The starting design was a 90-residue minibinder set against a quercetin dioxygenase-like cupin family protein from Chitinophaga, mainly along the target's C-terminal loop. All structures were models, and whether a mutation raised or lowered binding was computed, never checked by experiment.

Target sequence: MKSFPMKKLLVAMAVLSAGAAAAQTAPVRKQLLQQDLPAFPVEEVRMDQITLAPGQGAPVHHHPGEVYGYIVSGGIIYQPAGAAAVLLHAGDAFREIAGQEITQFKNAYADQPASFVAVYLLKKGQPPIIIKK

Starting binder sequence: SELLEEFEEDGVRLRLVEYEGKFIISVELPSDSPAVEPVRELAEEYDGTEWTEKDEVGFQFQFEDEEEAREVYEALREAIEEALEEARRR

Modelled complex:
């Protein structure tokens, strides 16, 4: 069973009085992805944290539902069919479009693991992945 | 897409789903489960695909025919149940 990664948000609870110039560390926000979803019933959300050993990769596959991911550490070579491969780094988000064949999804480095979170938007019971034979 | 069957015991998750006219069986289980080898043997027999993550092993089977998929699903469930039961007696 995989645990949810917890996004830690440091919230300074400051009682600000009028005229006080307090040095506060405000949260820094960086939008990684915003995507309009098609009209599609989402009945299940699944979130996995996945670690690939050096040289390890997924078989050629597609996803029945939308996948939104975030690279936690290391690097991933990501290639949807018909597109150039790209290197994703820690801190990058990515999308796998429902039904899009993915021809490469593998650890980019020979000497360290790569870890990422995948969030699957599914109908109830759908497998998160369909592997090409 | 339709969930047809599911089974879960001791961290082993087994599902049979209809998807785009095909019948997909998924098995996900801890890498140290006593059921891994019995499931792997059935994957060899029925052309299942195996993948490994840090602490889990996954298998997927794909069929055009529902009756065949249901037969393999039942073979998997029985093999899993037998392996888990045998491990408890040890």
């Amino acid at each position: 069973m995989k645990s949810f990664p917890m996004k830690k948000l440091l919230v300074a609870m400051a009682v600000l009085s009028a005229g006080a110039a307090a040095a506060q560390t405000a949260p820094v926000r960086k939008q990684l992805l915003q995507q309009d979803l098609p009209a599609f019933p989402v009945e299940e959300v699944r979130m996995d944290q996945i670690t690939l050993a050096p040289g390890q990769g997924a078989p050629v596959h597609h996803h029945p539902g939308e996948v939104y991911g975030y690279i936690v550490s290391g690097g991933i070579i990501y290639q949807p069919a018909g597109a150039a491969a790209v290197l994703l780094h820690a801190g990058d988000a990515f999308r796998e479009i429902a039904g899009q064949e993915i021809t490469q999804f593998k650890n980019a480095y020979a000497d360290q693991p790569a870890s990422f979170v995948a969030v699957y938007l599914l109908k109830k019971g759908q497998p998160p992945i369909i592997i090409k034979k | 897409s339709e969930l047809l069957e599911e089974f879960e015991e001791d961290g082993v998750r087994l599902r049979l789903v209809e998807y785009e006219g095909k019948f997909i069986i998924s098995v996900e289980l801890p890498s140290d489960s006593p059921a891994v080898e019995p499931v792997r043997e059935l994957a060899e027999e029925y052309d299942g695909t195996e993948w490994t993550e840090k602490d889990e092993v996954g298998f997927q089977f794909q069929f055009e025919d529902e009756e065949e998929a249901r037969e393999v699903y039942e073979a998997l469930r029985e093999a899993i149940e037998e392996a888990l039961e045998e491990a408890r007696r040890r």

On the binder's fifth strand, Gln60 hydrogen-bonded to the backbone of target Ile129 and Ile131, and Gln62 to that of Ile131. Binder Thr49 and Trp51 rested against target Ile131, while binder Val17, Tyr19 and Ile24 covered target Pro127, Pro64 and Ile130. Salt bridges joined binder Glu28 to target Arg46 and binder Asp47 to target Lys133. Each variant was made by mutating the running best, initially this design, and was compared with it.

Of the starting design and the K54V variant, the variant was predicted to be by far the better binder. Lys54, in a binder loop, had only grazed target Thr51. Valine lay against target Thr51, Leu52 and Ala53, and its backbone hydrogen-bonded to Thr51 and Gln56. A short, branched side chain probably let the loop settle beside the target's strand in a way that long, charged lysine had not. K54V was carried forward.

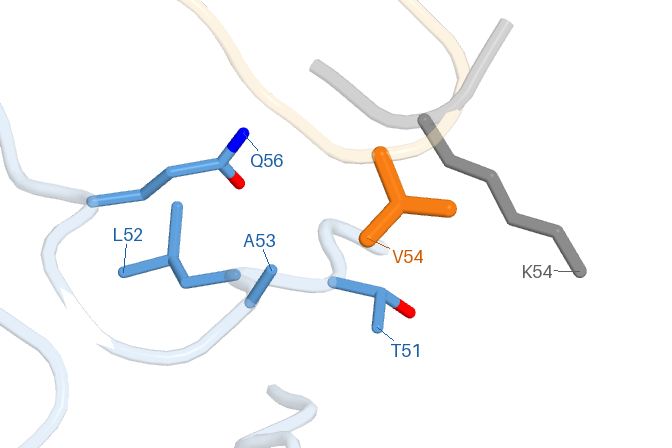
K54V beside target Thr51, Leu52, Ala53 and Gln56, with the old side chain in gray, the new one in orange and target residues in blue. The close-ups each come from a single predicted structure, whose polar contacts are dashed; the text counts only contacts that most of the models share.

W51L greatly weakened predicted binding. Trp51, on the binder's fourth strand, had spanned target Pro59, Ile129 and Ile131. Leucine no longer reached Ile129, and neighboring binder residues lost contacts with target Pro59, Leu52 and Gln56. Leucine is hydrophobic too, so the patch seemed to need the breadth of the indole ring. Tryptophan stayed.

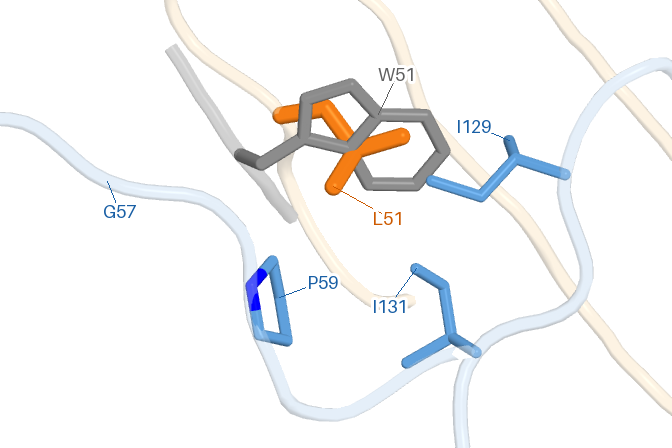
W51L with target Gly57, Pro59, Ile129 and Ile131.

For the E53Q variant, the modelled interface bound far worse. Glu53, in a binder loop, had leaned on target Ile50 and Leu52. Glutamine kept only Ile50, and binder Val54 lost its hold on target Ala53 and Gln56. The loop may have shifted in this setting, but no salt bridge was broken and the contacts did not clearly account for so large a drop. The mutation was not kept.

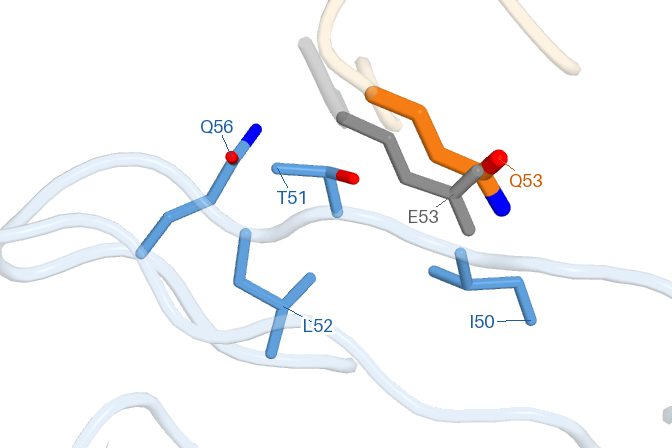
E53Q with target Ile50, Thr51, Leu52 and Gln56.

The W51A variant was expected to bind far less strongly than the running best. Alanine gave up all of tryptophan's contact with target Pro59, Ile129 and Ile131, and binder Glu53 came away from target Ile50 and Leu52. As with leucine, the likely cause was too little nonpolar surface to cover the patch, and the variant was dropped.

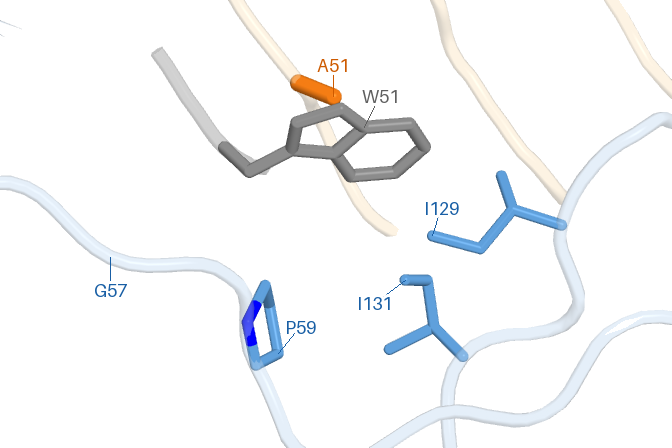
W51A with target Gly57, Pro59, Ile129 and Ile131.

Between the running best and the Q60D variant, the prediction heavily favored the running best, which was retained. Binder Gln60 had hydrogen-bonded to the backbone of target Ile129 and Ile131. With aspartate, the binder could not be placed reliably, so no new contacts could be read. Aspartate is shorter and cannot donate a side-chain hydrogen bond, and its charge would plausibly sit badly near backbone carbonyls and isoleucines.

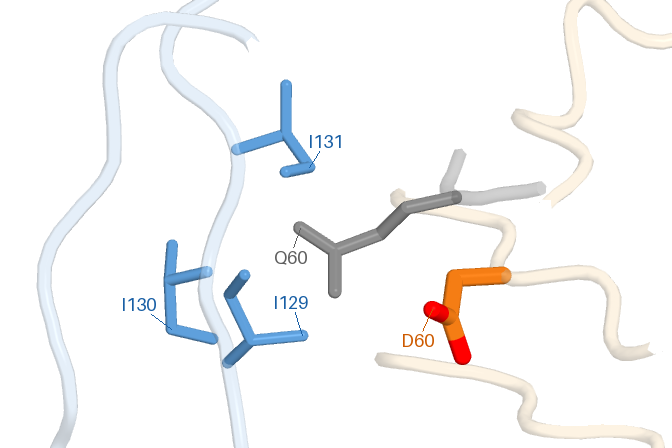
Q60D with target Ile129, Ile130 and Ile131.

E53K sharply reduced computed binding and was set aside. Lysine kept the contact with target Ile50 and formed a salt bridge with target Asp48, but it left Leu52 and brought a positive charge close to target Arg46. Binder Val54 also lost its hydrogen bond to target Gln56. Repulsion from the arginine may have helped cancel the benefit of the new ion pair.

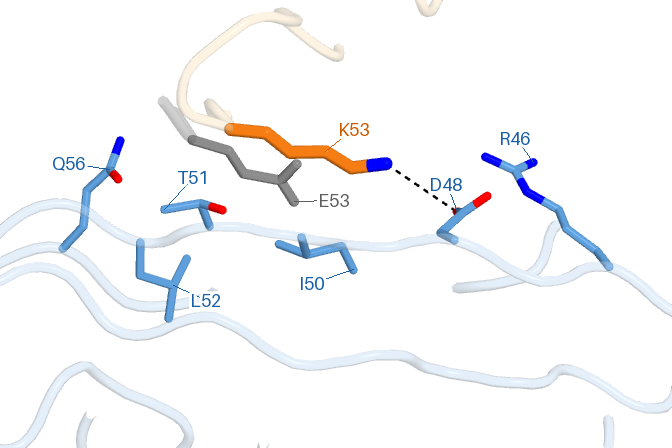
E53K with target Arg46, Asp48, Ile50, Thr51, Leu52 and Gln56.

With Q62F, the interface was predicted to bind much worse. Binder Gln62 had hydrogen-bonded to the backbone of target Ile131 while lying along Lys133. Phenylalanine touched target Ile130 and Lys133 but could not make that bond. Farther off, binder Thr52 replaced Val54 as the hydrogen-bond partner of target Gln56. The added nonpolar contact apparently did not make up for the amide, and glutamine remained.

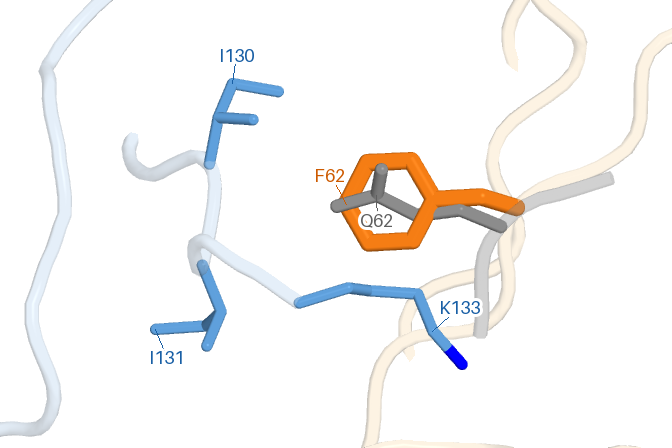
Q62F with target Ile130, Ile131 and Lys133.

Modelled binding for the Q62L variant was far weaker than for the running best. Leucine lost the hydrogen bond to target Ile131 and found no lasting contact in its place, so it too was discarded. The two hydrophobic replacements together suggested that this position's value lay in a polar group that could reach the target's backbone.

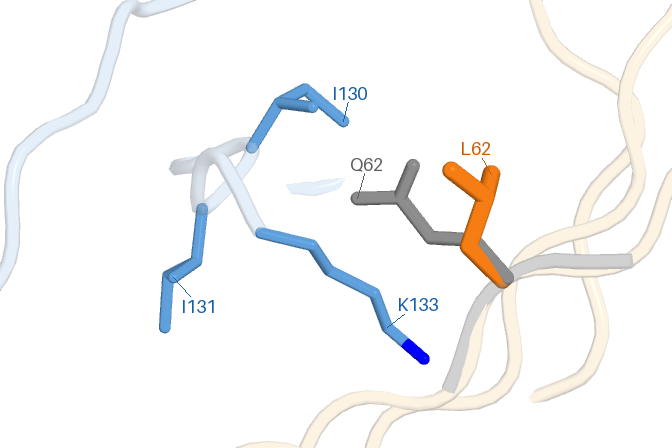
Q62L with target Ile130, Ile131 and Lys133.

Of the running best and the variant combining D47N and E53P, the better predicted binder was the running best. Asparagine, in a binder loop, kept a backbone hydrogen bond to target Lys133 but lacked the charge for the salt bridge. Proline touched target Ile50 but no longer Leu52, and it would also restrict the loop's backbone. Either change could have caused the decline, and neither was kept.

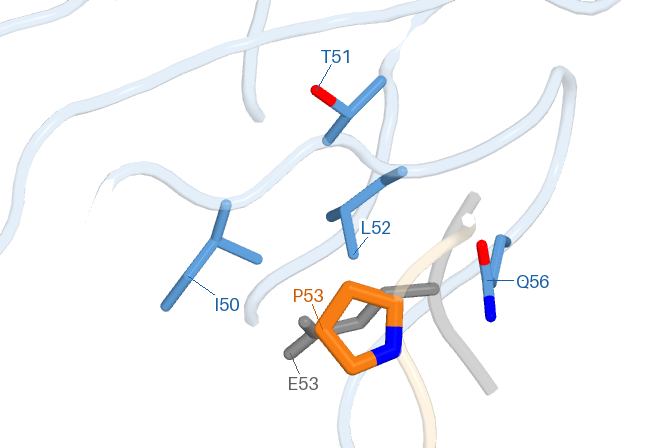
E53P with target Ile50, Thr51, Leu52 and Gln56.

E50A and V54I together weakened predicted binding and were left behind. Binder position 50, on the fourth strand, stayed clear of the target as either residue. Isoleucine preserved valine's contacts with target Thr51, Leu52 and Ala53, but the hydrogen bond to Gln56 disappeared. The extra bulk may have nudged the loop, although an indirect effect of E50A could not be excluded.

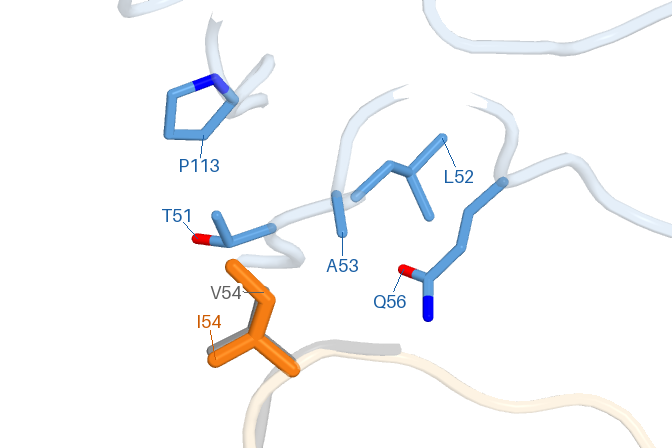
V54I with target Thr51, Leu52, Ala53, Gln56 and Pro113.

For the V17M variant, the computed interface bound better. Position 17, on the binder's second strand, met target Pro127 both before and after, so the contacts alone did not explain the gain. Methionine's longer, flexible side chain may have fitted the proline ring more closely. This variant became the running best.

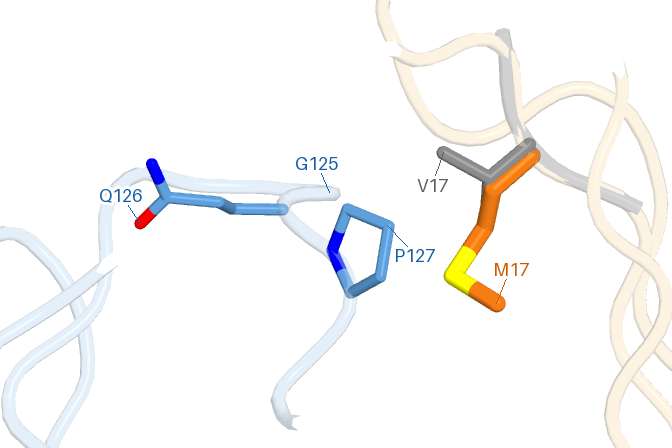
V17M with target Gly125, Gln126 and Pro127.

The D47L variant was predicted to bind much less strongly than the running best and went no further. Leucine retained the backbone hydrogen bond to target Lys133 but lost the salt bridge, and binder Thr49 lost a hydrogen bond to the same lysine. In keeping with the earlier variant containing D47N, this pointed to a preference for negative charge beside the target's last residue.

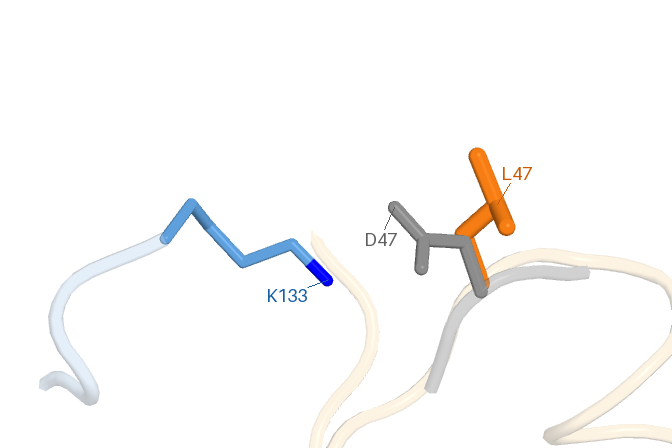
D47L with target Lys133.

Set against the E28Q variant, the running best was by far the better binder in the prediction. Glu28, on the binder's third strand, had paired with target Arg46, whereas glutamine made no persistent contact. Binder Glu53 also slipped off target Leu52. Because glutamine is nearly the same size, the missing charge was the likely cause. Glutamate was retained.

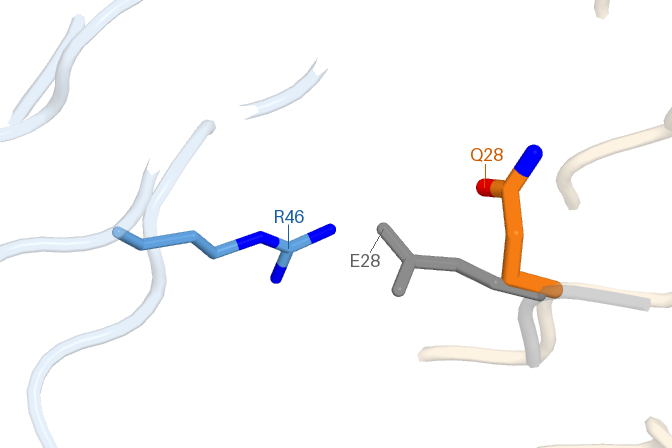
E28Q with target Arg46.

V54A weakened modelled binding by a wide margin and was not adopted. Alanine still paired its backbone with target Thr51 and touched that residue, but valine's contact with Ala53 and hydrogen bond to Gln56 were gone. Backbone pairing alone seemed insufficient, with the loop also needing enough side chain to brace it against the target.

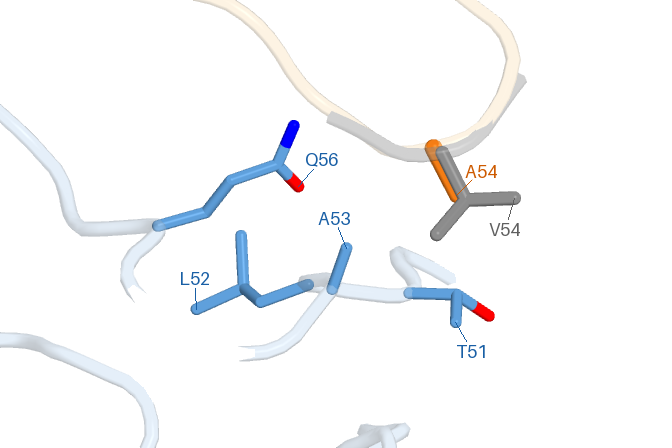
V54A with target Thr51, Leu52, Ala53 and Gln56.

With S26N and G58M together, the interface was expected to bind better. Neither original residue, on the binder's third and fifth strands respectively, had engaged the target. Asn26 only brushed target Pro127 and Pro128, and Met58 made no stable contact. Elsewhere, binder Ile24 reached target Pro127, binder Ser1 met target Gln126, and binder Thr52 hydrogen-bonded to target Gln56. The benefit may have been indirect, through a better-seated sheet, and could not be assigned to either mutation. Both were carried forward.

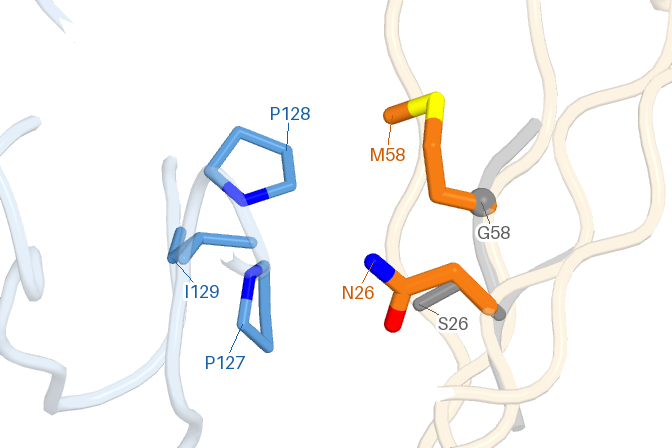
S26N and G58M with target Pro127, Pro128 and Ile129.

The E53S variant was computed to bind about as strongly as the running best. Serine only skimmed the target, giving up glutamate's contacts with Ile50 and Leu52. Binder Trp51 traded target Ile131 for Ala58, and binder Met58 reached target Ile129. These rearrangements may have offset the loss, and glutamate's contacts appeared dispensable in this background. The running best was unchanged.

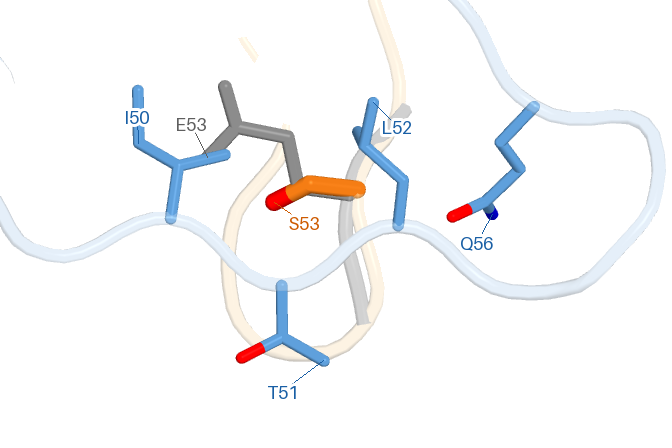
E53S with target Ile50, Thr51, Leu52 and Gln56.

Of the running best and the variant with E2S and M17Y, the better predicted binder was the variant. Where methionine had touched only target Pro127, tyrosine lay across Gly125, Gln126 and Pro127. Ser2, on the binder's first strand, made a backbone-to-backbone hydrogen bond with target Gly125, which glutamate had merely grazed. Binder Ser1 also bonded to that glycine, and binder Tyr19 to target His62. A flat ring and a small neighbor plausibly suited this glycine- and proline-rich stretch, though their contributions were not separated. The pair joined the running best.

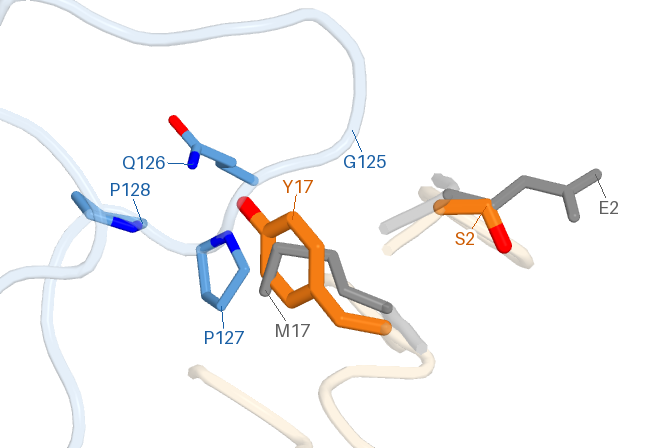
M17Y and E2S with target Gly125, Gln126, Pro127 and Pro128.

R13E combined with Y17T lowered predicted binding. Replacing Arg13, on the binder's second strand, removed a positive charge near target Arg46, but glutamate formed no salt bridge. Threonine scarcely reached target Gly125 and Pro127, and binder Ser2 lost its bond to Gly125. Losing the ring's coverage probably outweighed any relief of repulsion, though R13E was never tried alone. Neither mutation was kept.

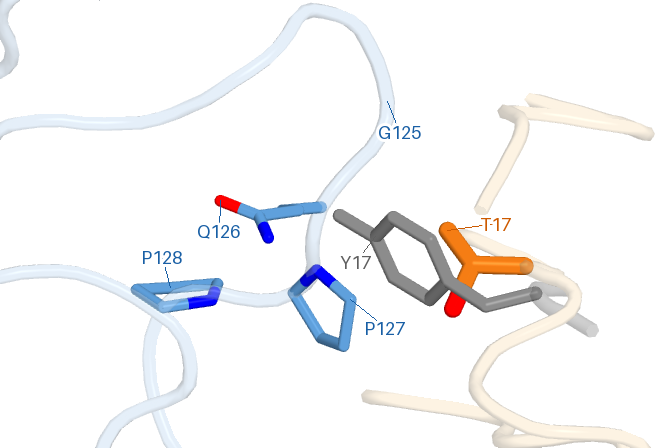
Y17T with target Gly125, Gln126, Pro127 and Pro128.

When E53Q was made on this later running best, the modelled interface bound about the same. Glutamine now held both target Ile50 and Leu52. Binder Trp51 moved from target Ile131 to Gly57, while binder Thr52 and Val54 lost their hydrogen bonds to target Gln56. The contrast with the earlier E53Q variant suggested that tolerance here depended on the rest of the interface. Glutamate stayed.

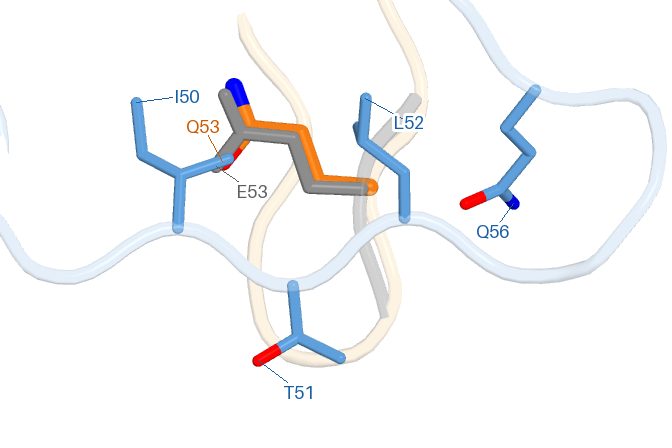
E53Q with target Ile50, Thr51, Leu52 and Gln56.

The best design overall differed from the start by E2S, V17Y, S26N, K54V and G58M. It was predicted to bind far better than the starting design, and its interface was modelled with confidence.

Final binder sequence: SSLLEEFEEDGVRLRLYEYEGKFIINVELPSDSPAVEPVRELAEEYDGTEWTEVDEVMFQFQFEDEEEAREVYEALREAIEEALEEARRR

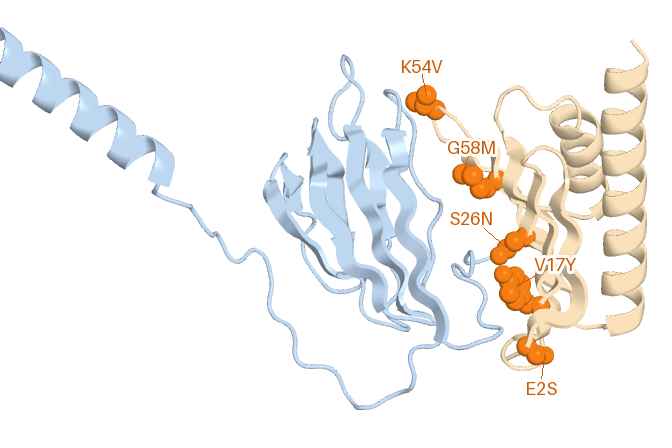
The whole final complex, with the target in pale blue, the binder in pale orange and the side chains that differ from the start as orange spheres.

The predictions favored a binder that gripped the target's C-terminal loop with both hydrogen bonds and broad nonpolar surfaces. That meant glutamines at binder positions 60 and 62 for the backbone of target Ile129 and Ile131, and tryptophan at 51 over target Pro59, Ile129 and Ile131. A larger side chain at binder 17 was preferred against target Pro127, best of all tyrosine in combination with serine at 2. Compact, branched valine at binder 54 suited target Thr51 to Ala53, and acidic residues at binder 28 and 47 matched target Arg46 and Lys133. Binder Asn26 and Met58 were supported only as a pair.

The predictions disfavored shrinking binder Trp51 or Val54, putting aspartate at 60 or a hydrophobic residue at 62, and removing either salt bridge. Glutamate was the safest choice at binder 53, where lysine fared badly and neutral polar residues were tolerated only once the surrounding interface had improved.